Student: The target is a PqqD family protein from Pajaroellobacter abortibovis: MRRNEVPIKIAQDVHARAFDEELIILDLNGGVYYALDPIGARIWEGITRNIPLEEIIEAISIDYDESKERVKEDTLLLIKELEDQKLVIHTPTALSG

The starting design is an 83-residue minibinder: MSKREKYEAKKQALRELAALAIEILFERYKRGLLSEKEAIEAAKRVVSGLVRVLKAFIEGVKKGEPPDLTPEDFEPKEELLLQ

Predicted structure:
């Protein structure tokens, strides 16, 4: 499955502020705050900029000297958690825009 | 960035997010996009979240540790890549 090519976007009413390399997220729908460390903030920024997930994974693998397979697995787990918390959503490629 | 500078920046980011949230809710109420009840309930949730953060901050100070704004109420916390 080519999940890293499925458009992912930040959900409605989810806002974030960076501090240093980290991130705080507020989900206005529930009033819940989340924190992401530097790697999570990097993934979030990439999603915000519509960078393909594979490119985000590759950049992280290089910057942190971690295997691409390990980074991909952990990134997909984070994205699943973000989806479970309704912080990100999948959009069909034909409807992205 | 020093540990203290990071904490101050994190507190500023939290303040900005809360202010943004209240501004959004008020604007939606004024435009008729939210009922009074819906706006108040959403604001209560935002404030409840900040209280949890404040409690975690206070607990860190009582233990004599630097404040950590990523307690169990934040997910994910310092660990982005799940094991």
């Amino acid at each position: 499955m080519r999940r890293n090519e499925v458009p992912i976007k930040i959900a409605q009413d989810v806002h974030a502020r960076a501090f240093d390399e980290e991130l705080i997220i507020l989900d206005l729908n529930g009033g819940v705050y989340y924190a992401l460390d530097p790697i999570g903030a990097r993934i979030w920024e990439g999603i915000t900029r519509n960078i393909p997930l594979e490119e985000i994974i590759e950049a992280i693998s290089i910057d942190y000297d971690e295997s691409k397979e390990r980074v991909k697995e952990d990134t997909l787990l984070l994205i699943k958690e973000l989806e479970d918390q309704k912080l990100v959503i999948h959009t069909p490629t034909a409807l992205s825009g | 960035m020093s540990k203290r500078e990071k904490y101050e920046a994190k507190k500023q980011a939290l303040r900005e997010l809360a202010a943004l949230a209240i501004e959004i809710l008020f604007e939606r109420y004024k435009r008729g996009l939210l009922s009074e009840k819906e706006a108040i309930e959403a604001a209560k949730r935002v404030v409840s979240g900040l209280v949890r953060v404040l409690k975690a901050f206070i607990e860190g100070v009582k233990k004599g540790e630097p404040p950590d704004l990523t307690p169990e109420d934040f997910e994910p916390k310092e660990e982005l890549l799940l094991q």

Where do they meet?

Tutor: Mostly on the target's strands. The binder's first helix covers target Phe19, Ile24, Leu26 and Leu28, flanked by salt bridges to target Asp13, Arg17, Asp20 and Glu22. Its second helix meets the target's loop at Asn29 and Gly30. All structures and binding changes here are computed, not measured. Residues belong to the binder unless assigned to the target, and each design is built on the best so far, the reference.

Student: Lys10, in the first helix, rests on target Phe19 and Ile24. In the tail, Leu80 has no lasting contact and Leu82 grazes target Leu78. Judge Lys10Met+Leu80Glu+Leu82Glu: does predicted binding drop?

Tutor: No, it holds about steady, and the reference stays. Met10 keeps target Phe19 but loses target Ile24, Lys6 also reaches that phenylalanine, and neither glutamate engages. Position 10 may depend more on a long, flexible chain than on charge.

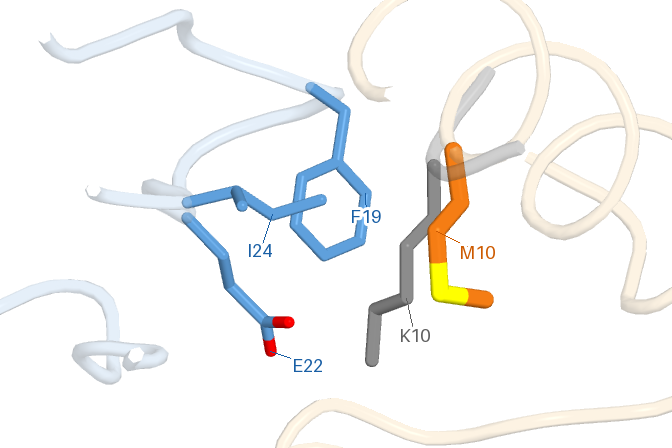
Lys10Met near target Phe19, Glu22 and Ile24, with the old side chain gray, the new one orange and target residues blue. Each close-up shows one of several predicted models, with close polar atoms joined by dashes; some don't hold up in repeat predictions, and the text doesn't count them.

Student: In the same helix, Lys6 forms salt bridges with target Asp20 and Glu22, and Leu20 lies against target His15. True or false: Lys6Met+Leu20Lys changes predicted binding very little.

Tutor: False; it deteriorates sharply, and no reliable complex emerges. Methionine cannot form salt bridges, and lysine puts charge at a packing contact, so either could be responsible.

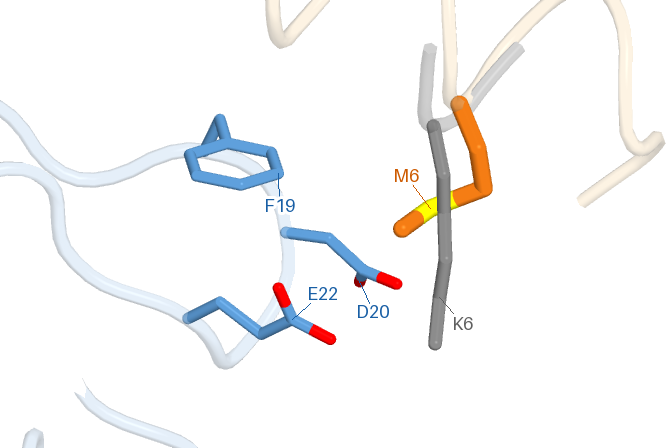
Lys6Met beside target Phe19, Asp20 and Glu22.

Student: Lys6Asn+Leu25Met+Leu82Phe changes that bridging lysine, a first-helix leucine touching target Leu28, and the tail leucine near target Leu78. Does it render the binder less effective?

Tutor: Yes, it is predicted to bind less well, with its placement uncertain. Short, neutral asparagine probably serves the target's acidic patch poorly, though the other mutations may contribute.

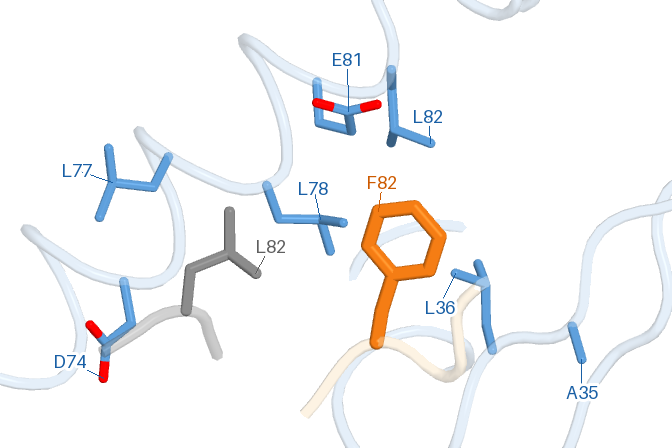
Leu82Phe overlaid on the reference, near target Leu36, Leu78 and Glu81.

Student: Lys10 touches target Phe19 and Ile24, loop residue Phe74 touches target Ala35, and Pro76 has no regular partner. Lys10Asn+Phe74Leu+Pro76Ala: keep or toss?

Tutor: Toss; predicted binding worsens greatly, leaving no trustworthy arrangement to inspect. Smaller side chains at 10 and 74 may cover less surface, and losing proline may loosen the loop.

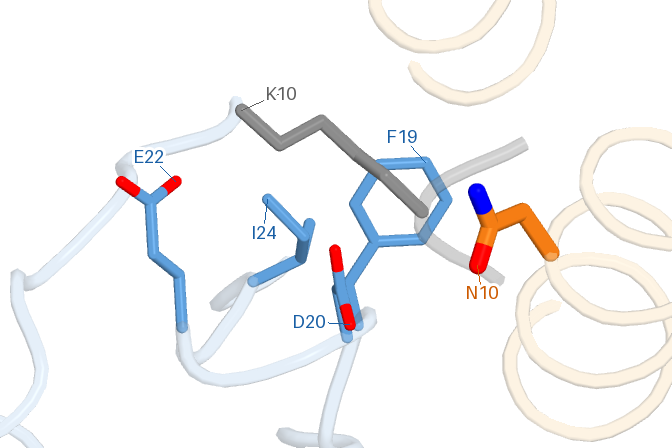
Lys10Asn with target Phe19, Asp20, Glu22 and Ile24.

Student: The binder's Ile24, in the first helix, contacts target His15 and Leu28, while Leu82 skims target Leu78. Is Ile24Pro+Leu82Glu expected to increase affinity?

Tutor: No; a large decrease is expected, and the new contacts are unclear. Proline is the likelier culprit, since it interrupts helical hydrogen bonding and Leu82Glu also appears in a tolerated combination.

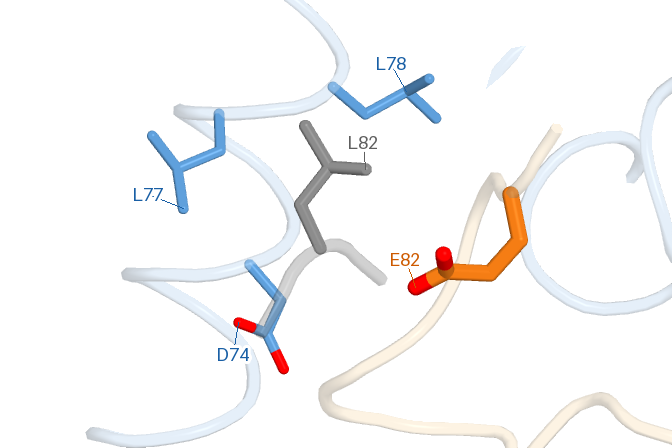
Leu82Glu overlaid on the reference, near target Asp74, Leu77 and Leu78.

Student: Lys10 lies on target Phe19 and Ile24, and Val46, in the second helix, brushes target Leu28, Gly31 and Tyr33. Judge Lys10Phe+Val46Phe: does modelled binding drop?

Tutor: Yes, it drops, and the binder cannot be placed reliably. A rigid aromatic ring may be too bulky at either position.

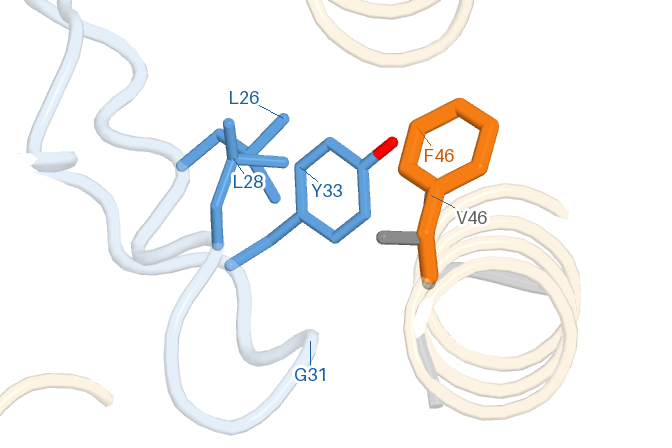
Val46Phe among target Leu26, Leu28, Gly31 and Tyr33.

Student: Leu14, in the first helix, meets target Ile24 and Tyr33. Ala42, in the second, and Leu80 lack stable contacts. True or false: Leu14Val+Ala42Leu+Leu80Val changes predicted binding very little.

Tutor: False; it improves, and all three enter the reference. The binder shifts: Val14 keeps the same partners, Leu42 grazes target Leu28 and Asn29, Val80 reaches target Tyr33, and Lys6 gains target Phe19. Redistributing hydrophobic bulk may seat the binder better, but no mutation can be credited alone.

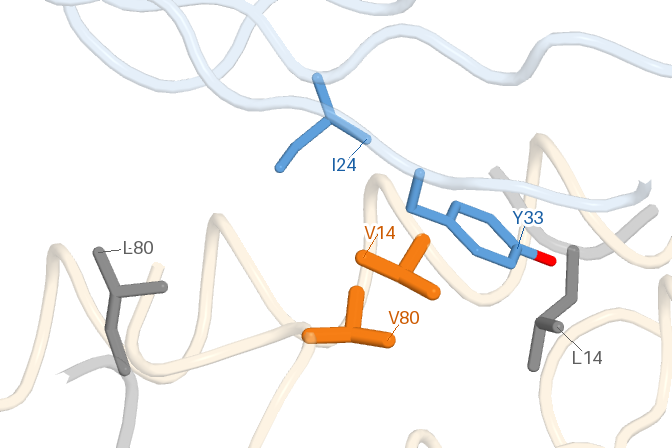
Leu80Val and Leu14Val near target Ile24 and Tyr33, with the earlier binder superimposed.

Student: Ile58, in the third helix, and Lys77, in the tail, make no consistent target contact. Does Ile58Glu+Lys77Tyr render the binder less effective?

Tutor: Yes, far less effective in the prediction, with no dependable complex. The contacts don't explain this; perhaps a charge at 58 disturbs the binder's own fold.

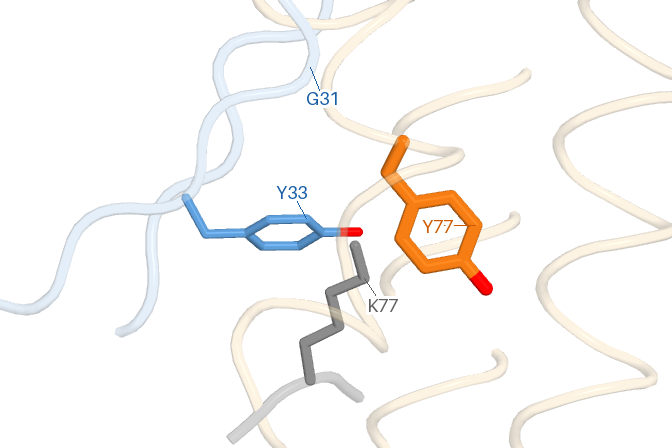
Lys77Tyr overlaid on the reference, beside target Gly31 and Tyr33.

Student: Ile22, Ala43 and Val61, one in each helix, also lack target partners. Ile22Phe+Ala43Met+Val61Ile: keep or toss?

Tutor: Toss; computed binding is much worse. The new residues stay off the interface, yet the binder moves and Val80 loses target Tyr33. All three are larger, so they may alter how the helices fit together.

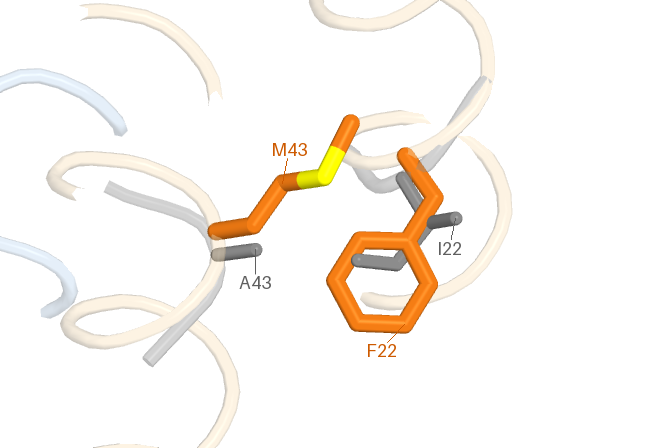
Ile22Phe and Ala43Met, with no target residue close enough to draw.

Student: Along the first helix, Glu16 pairs with target Arg17, Arg28 pairs with target Asp13, and Leu17 nestles among target residues 15 to 17 and 24 to 26. Is Glu16Ala+Leu17Ile+Arg28Tyr expected to increase affinity?

Tutor: No; a steep decrease is expected, and the geometry is unresolved. The charges behind those salt bridges disappear, and isoleucine, branching closer to the backbone, may fit the central patch poorly.

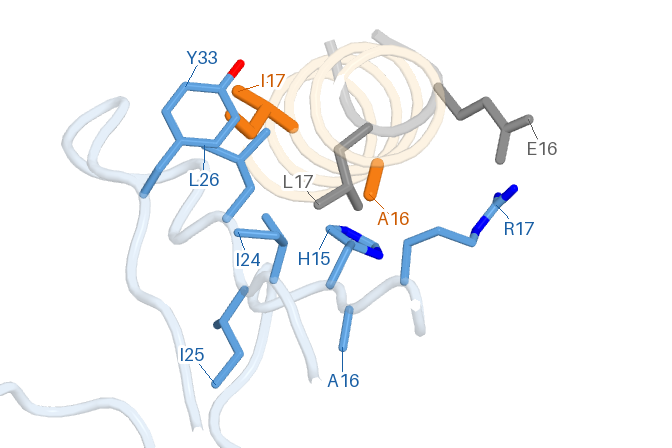
Leu17Ile and Glu16Ala overlaid on the reference, near target His15, Arg17, Ile24 and Leu26.

Student: Ala13 touches target Phe19. In the second helix, Arg45 hydrogen-bonds to the backbone of target Asn29, and the Val46 backbone bonds to target Tyr33. Judge Ala13Leu+Arg45Lys+Val46Leu: does predicted binding drop?

Tutor: Yes, heavily, with no clear docking position. The leucines may crowd closely fitting surfaces, and lysine may not reproduce arginine's reach and hydrogen bonding.

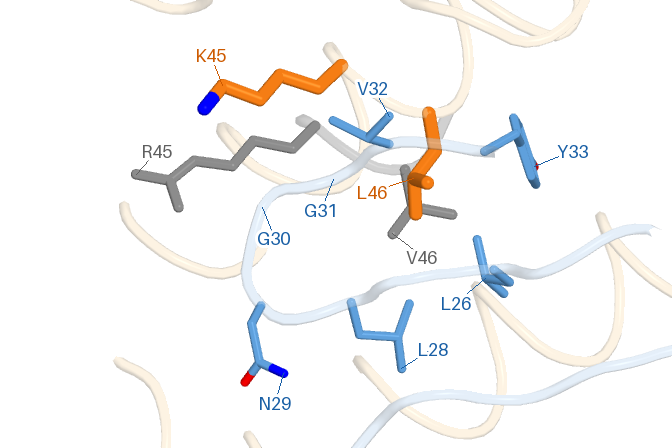
Val46Leu and Arg45Lys beside target Leu28, Asn29, Gly30 and Tyr33.

Student: Lys6 now touches target Phe19 while bridging to target Asp20 and Glu22, and Val80 leans on target Tyr33. True or false: Lys6His+Val80Ile changes predicted binding very little.

Tutor: False; it deteriorates greatly. The binder shifts, with His6 against target Phe19 and Glu22 but without salt bridges, and Ile80 disengages. Histidine is shorter and mostly neutral, so lost charge pairing is a plausible cause, as is the lost tail contact.

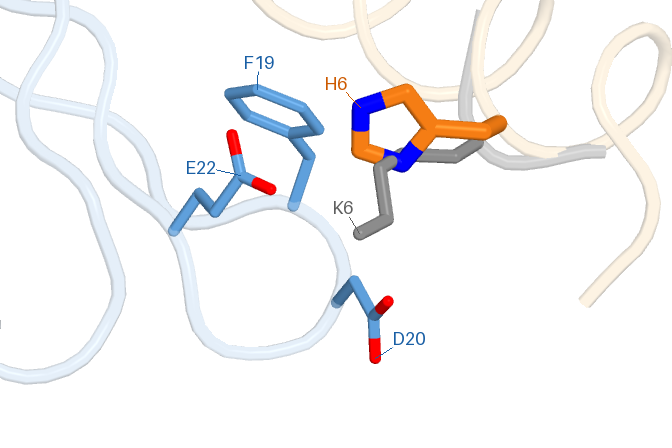
Lys6His with target Phe19, Asp20 and Glu22.

Student: Lys10 and Ala13 both contact target Phe19, and Arg28 pairs with target Asp13. Does Lys10Phe+Ala13Ser+Arg28Ile render the binder less effective?

Tutor: Yes, predicted binding is far weaker, and the contacts cannot be read reliably. Bulk at 10, a polar hydroxyl against a hydrophobic patch and the missing charge at 28 could each matter.

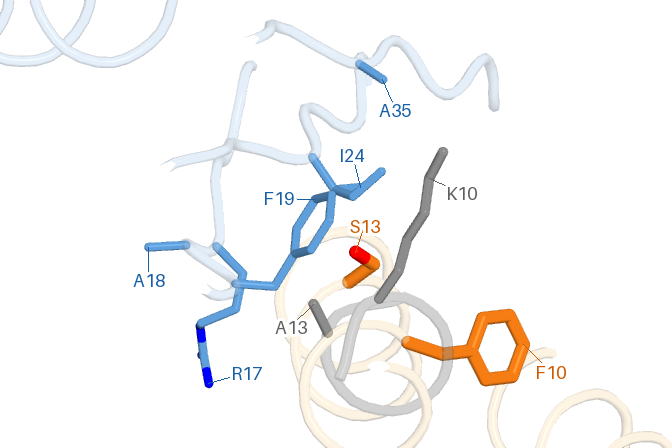
Ala13Ser and Lys10Phe overlaid on the reference, near target Arg17, Phe19 and Ile24.

Student: Met1, at the chain's start, touches target Asp20, Lys10 covers target Phe19 and Ile24, and Val46 bonds through its backbone to target Tyr33. Met1Lys+Lys10Ile+Val46Leu: keep or toss?

Tutor: Toss; modelled binding worsens severely, without a convincing complex. Lysine near an aspartate looks attractive, but any benefit may be outweighed by branching at 10 or extra bulk at 46.

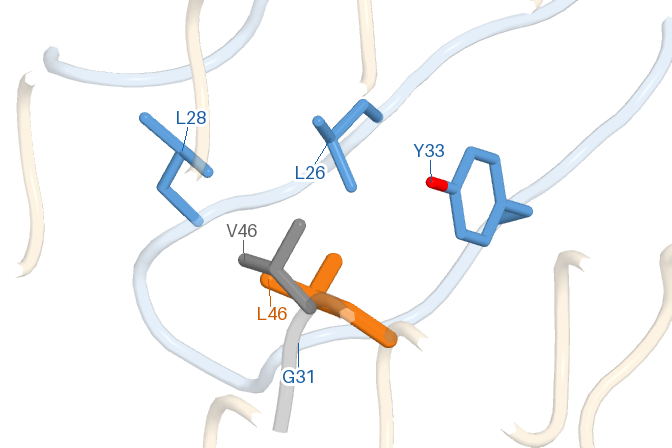
Val46Leu near target Leu26, Leu28, Gly31 and Tyr33.

Student: Lys6Leu+Leu20Val replaces the lysine bridging to target Asp20 and Glu22 and the leucine on target His15. Is it expected to increase affinity?

Tutor: No; a large decrease is expected. The binder moves, and Leu6 touches target Phe19 and Asp20 without charge pairing. Val20 leaves target His15 and only skims target Arg17, while Val80 loses target Tyr33. Hydrophobic contact may be insufficient at 6, and valine may be too short at 20.

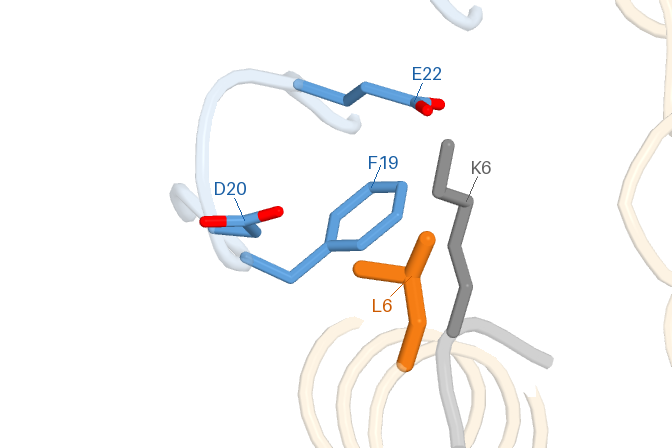
Lys6Leu beside target Phe19, Asp20 and Glu22.

Student: Lys10 sits on target Phe19 and Ile24, and Arg45 holds the target's Asn29 and Gly30. Judge Lys10Leu+Arg45Tyr: does computed binding drop?

Tutor: Yes, it drops a long way, and the placement is uncertain. Tyrosine probably cannot mimic arginine's bond to the loop backbone, and leucine may fit less well than an unbranched chain.

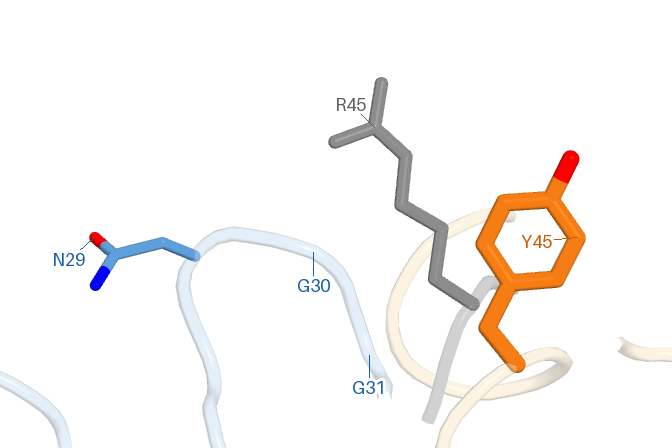
Arg45Tyr next to target Asn29, Gly30 and Gly31.

Student: Lys44, in the second helix, has no lasting target contact. Neither does loop residue Leu50 in this reference, although it touches target Tyr33 in the starting design. True or false: Lys44Ile+Leu50Asn changes predicted binding very little.

Tutor: False; it improves greatly, and both join the reference. Neither new residue engages the target, so their contacts don't explain the gain. In this model the tail runs along a target strand, with Val80 and Leu82 making backbone hydrogen bonds. The mutations might favor that arrangement indirectly, as asparagine often suits turns, but their effects cannot be separated.

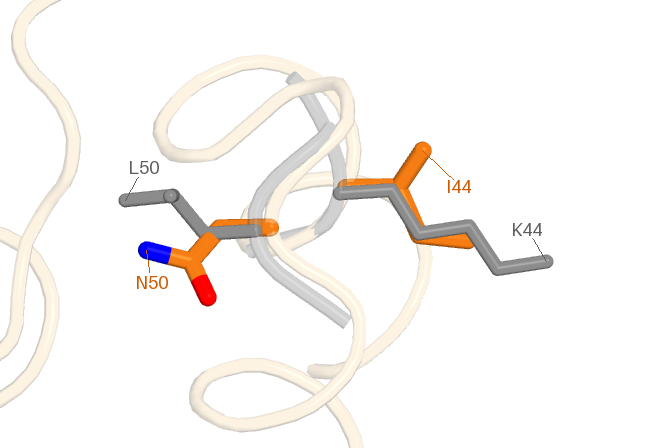
Lys44Ile and Leu50Asn, with no target residue near enough to show.

Student: Lys10 contacts target Phe19 and Ile24, and Val14 contacts target Ile24 and Tyr33. Val80 now pairs with the backbone of target Tyr33 and Ala35 and rests on target Tyr34. Does Lys10Leu+Val14Ala+Val80Glu render the binder less effective?

Tutor: Yes, it is predicted to bind far less well, with no reliable structure. Alanine may leave a gap, leucine may fit awkwardly, and glutamate favors strands less than valine does. Glu80 is tolerated in the earlier combination, but there that position is not engaged.

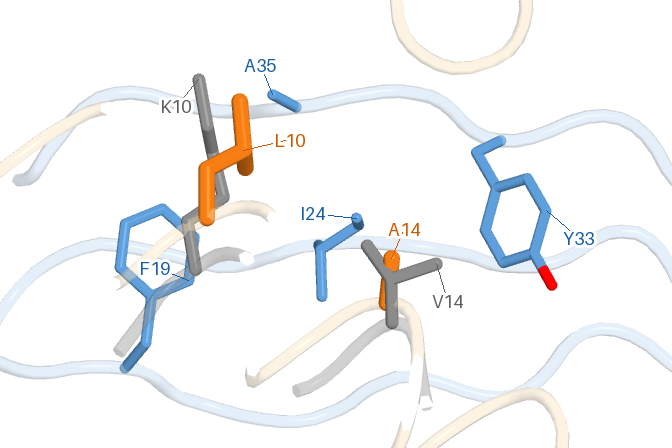
Lys10Leu and Val14Ala near target Phe19, Ile24, Tyr33 and Ala35.

Student: Which design comes out best overall?

Tutor: The one carrying Leu14Val+Ala42Leu+Lys44Ile+Leu50Asn+Leu80Val, predicted to bind far better than the start: MSKREKYEAKKQAVRELAALAIEILFERYKRGLLSEKEAIELAIRVVSGNVRVLKAFIEGVKKGEPPDLTPEDFEPKEEVLLQ

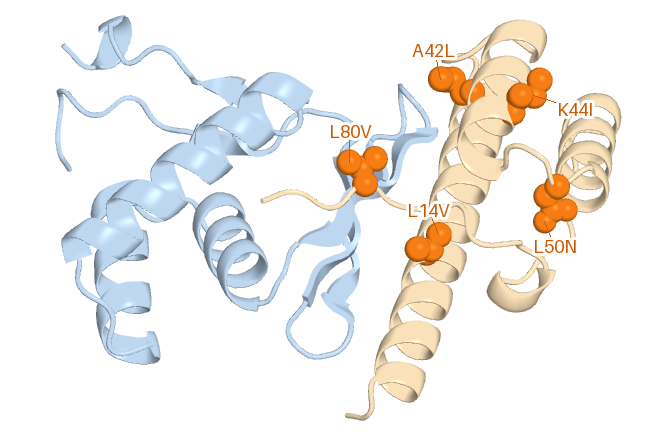
The final complex, with the target pale blue, the binder pale orange and side chains that differ from the start as orange spheres.

Student: What does this target want from a binder?

Tutor: The predictions favor a helix with a closely fitted hydrophobic face across the target's strands. Leu17 is central, small Ala9 and Ala13 meet target Phe19, and Val14 meets target Ile24 and Tyr33. Leu20 and the binder's Ile24 cover target His15, and Leu25 covers target Leu28. Position 10 seems to suit an unbranched chain such as lysine or methionine. Complementary charges border this face: Lys6 for target Asp20 and Glu22, Glu16 for target Arg17, and Arg28 for target Asp13.

Beyond that helix, they favor Leu42 and Arg45 at target Asn29, a compact Val46, and a tail that pairs with the backbone of target Tyr33 and Ala35, laying hydrophobic Val80 and Leu82 on target Tyr34. Ile44 and Asn50 are favored as a pair despite lying off the interface.

They disfavor designs that remove the salt bridges, put proline in the contact helix, enlarge 13 or 46, or add bulk or charge at nonpolar helix positions such as 22, 43, 58 and 61. Because the mutations all come in combinations, each preference for a single position remains an inference.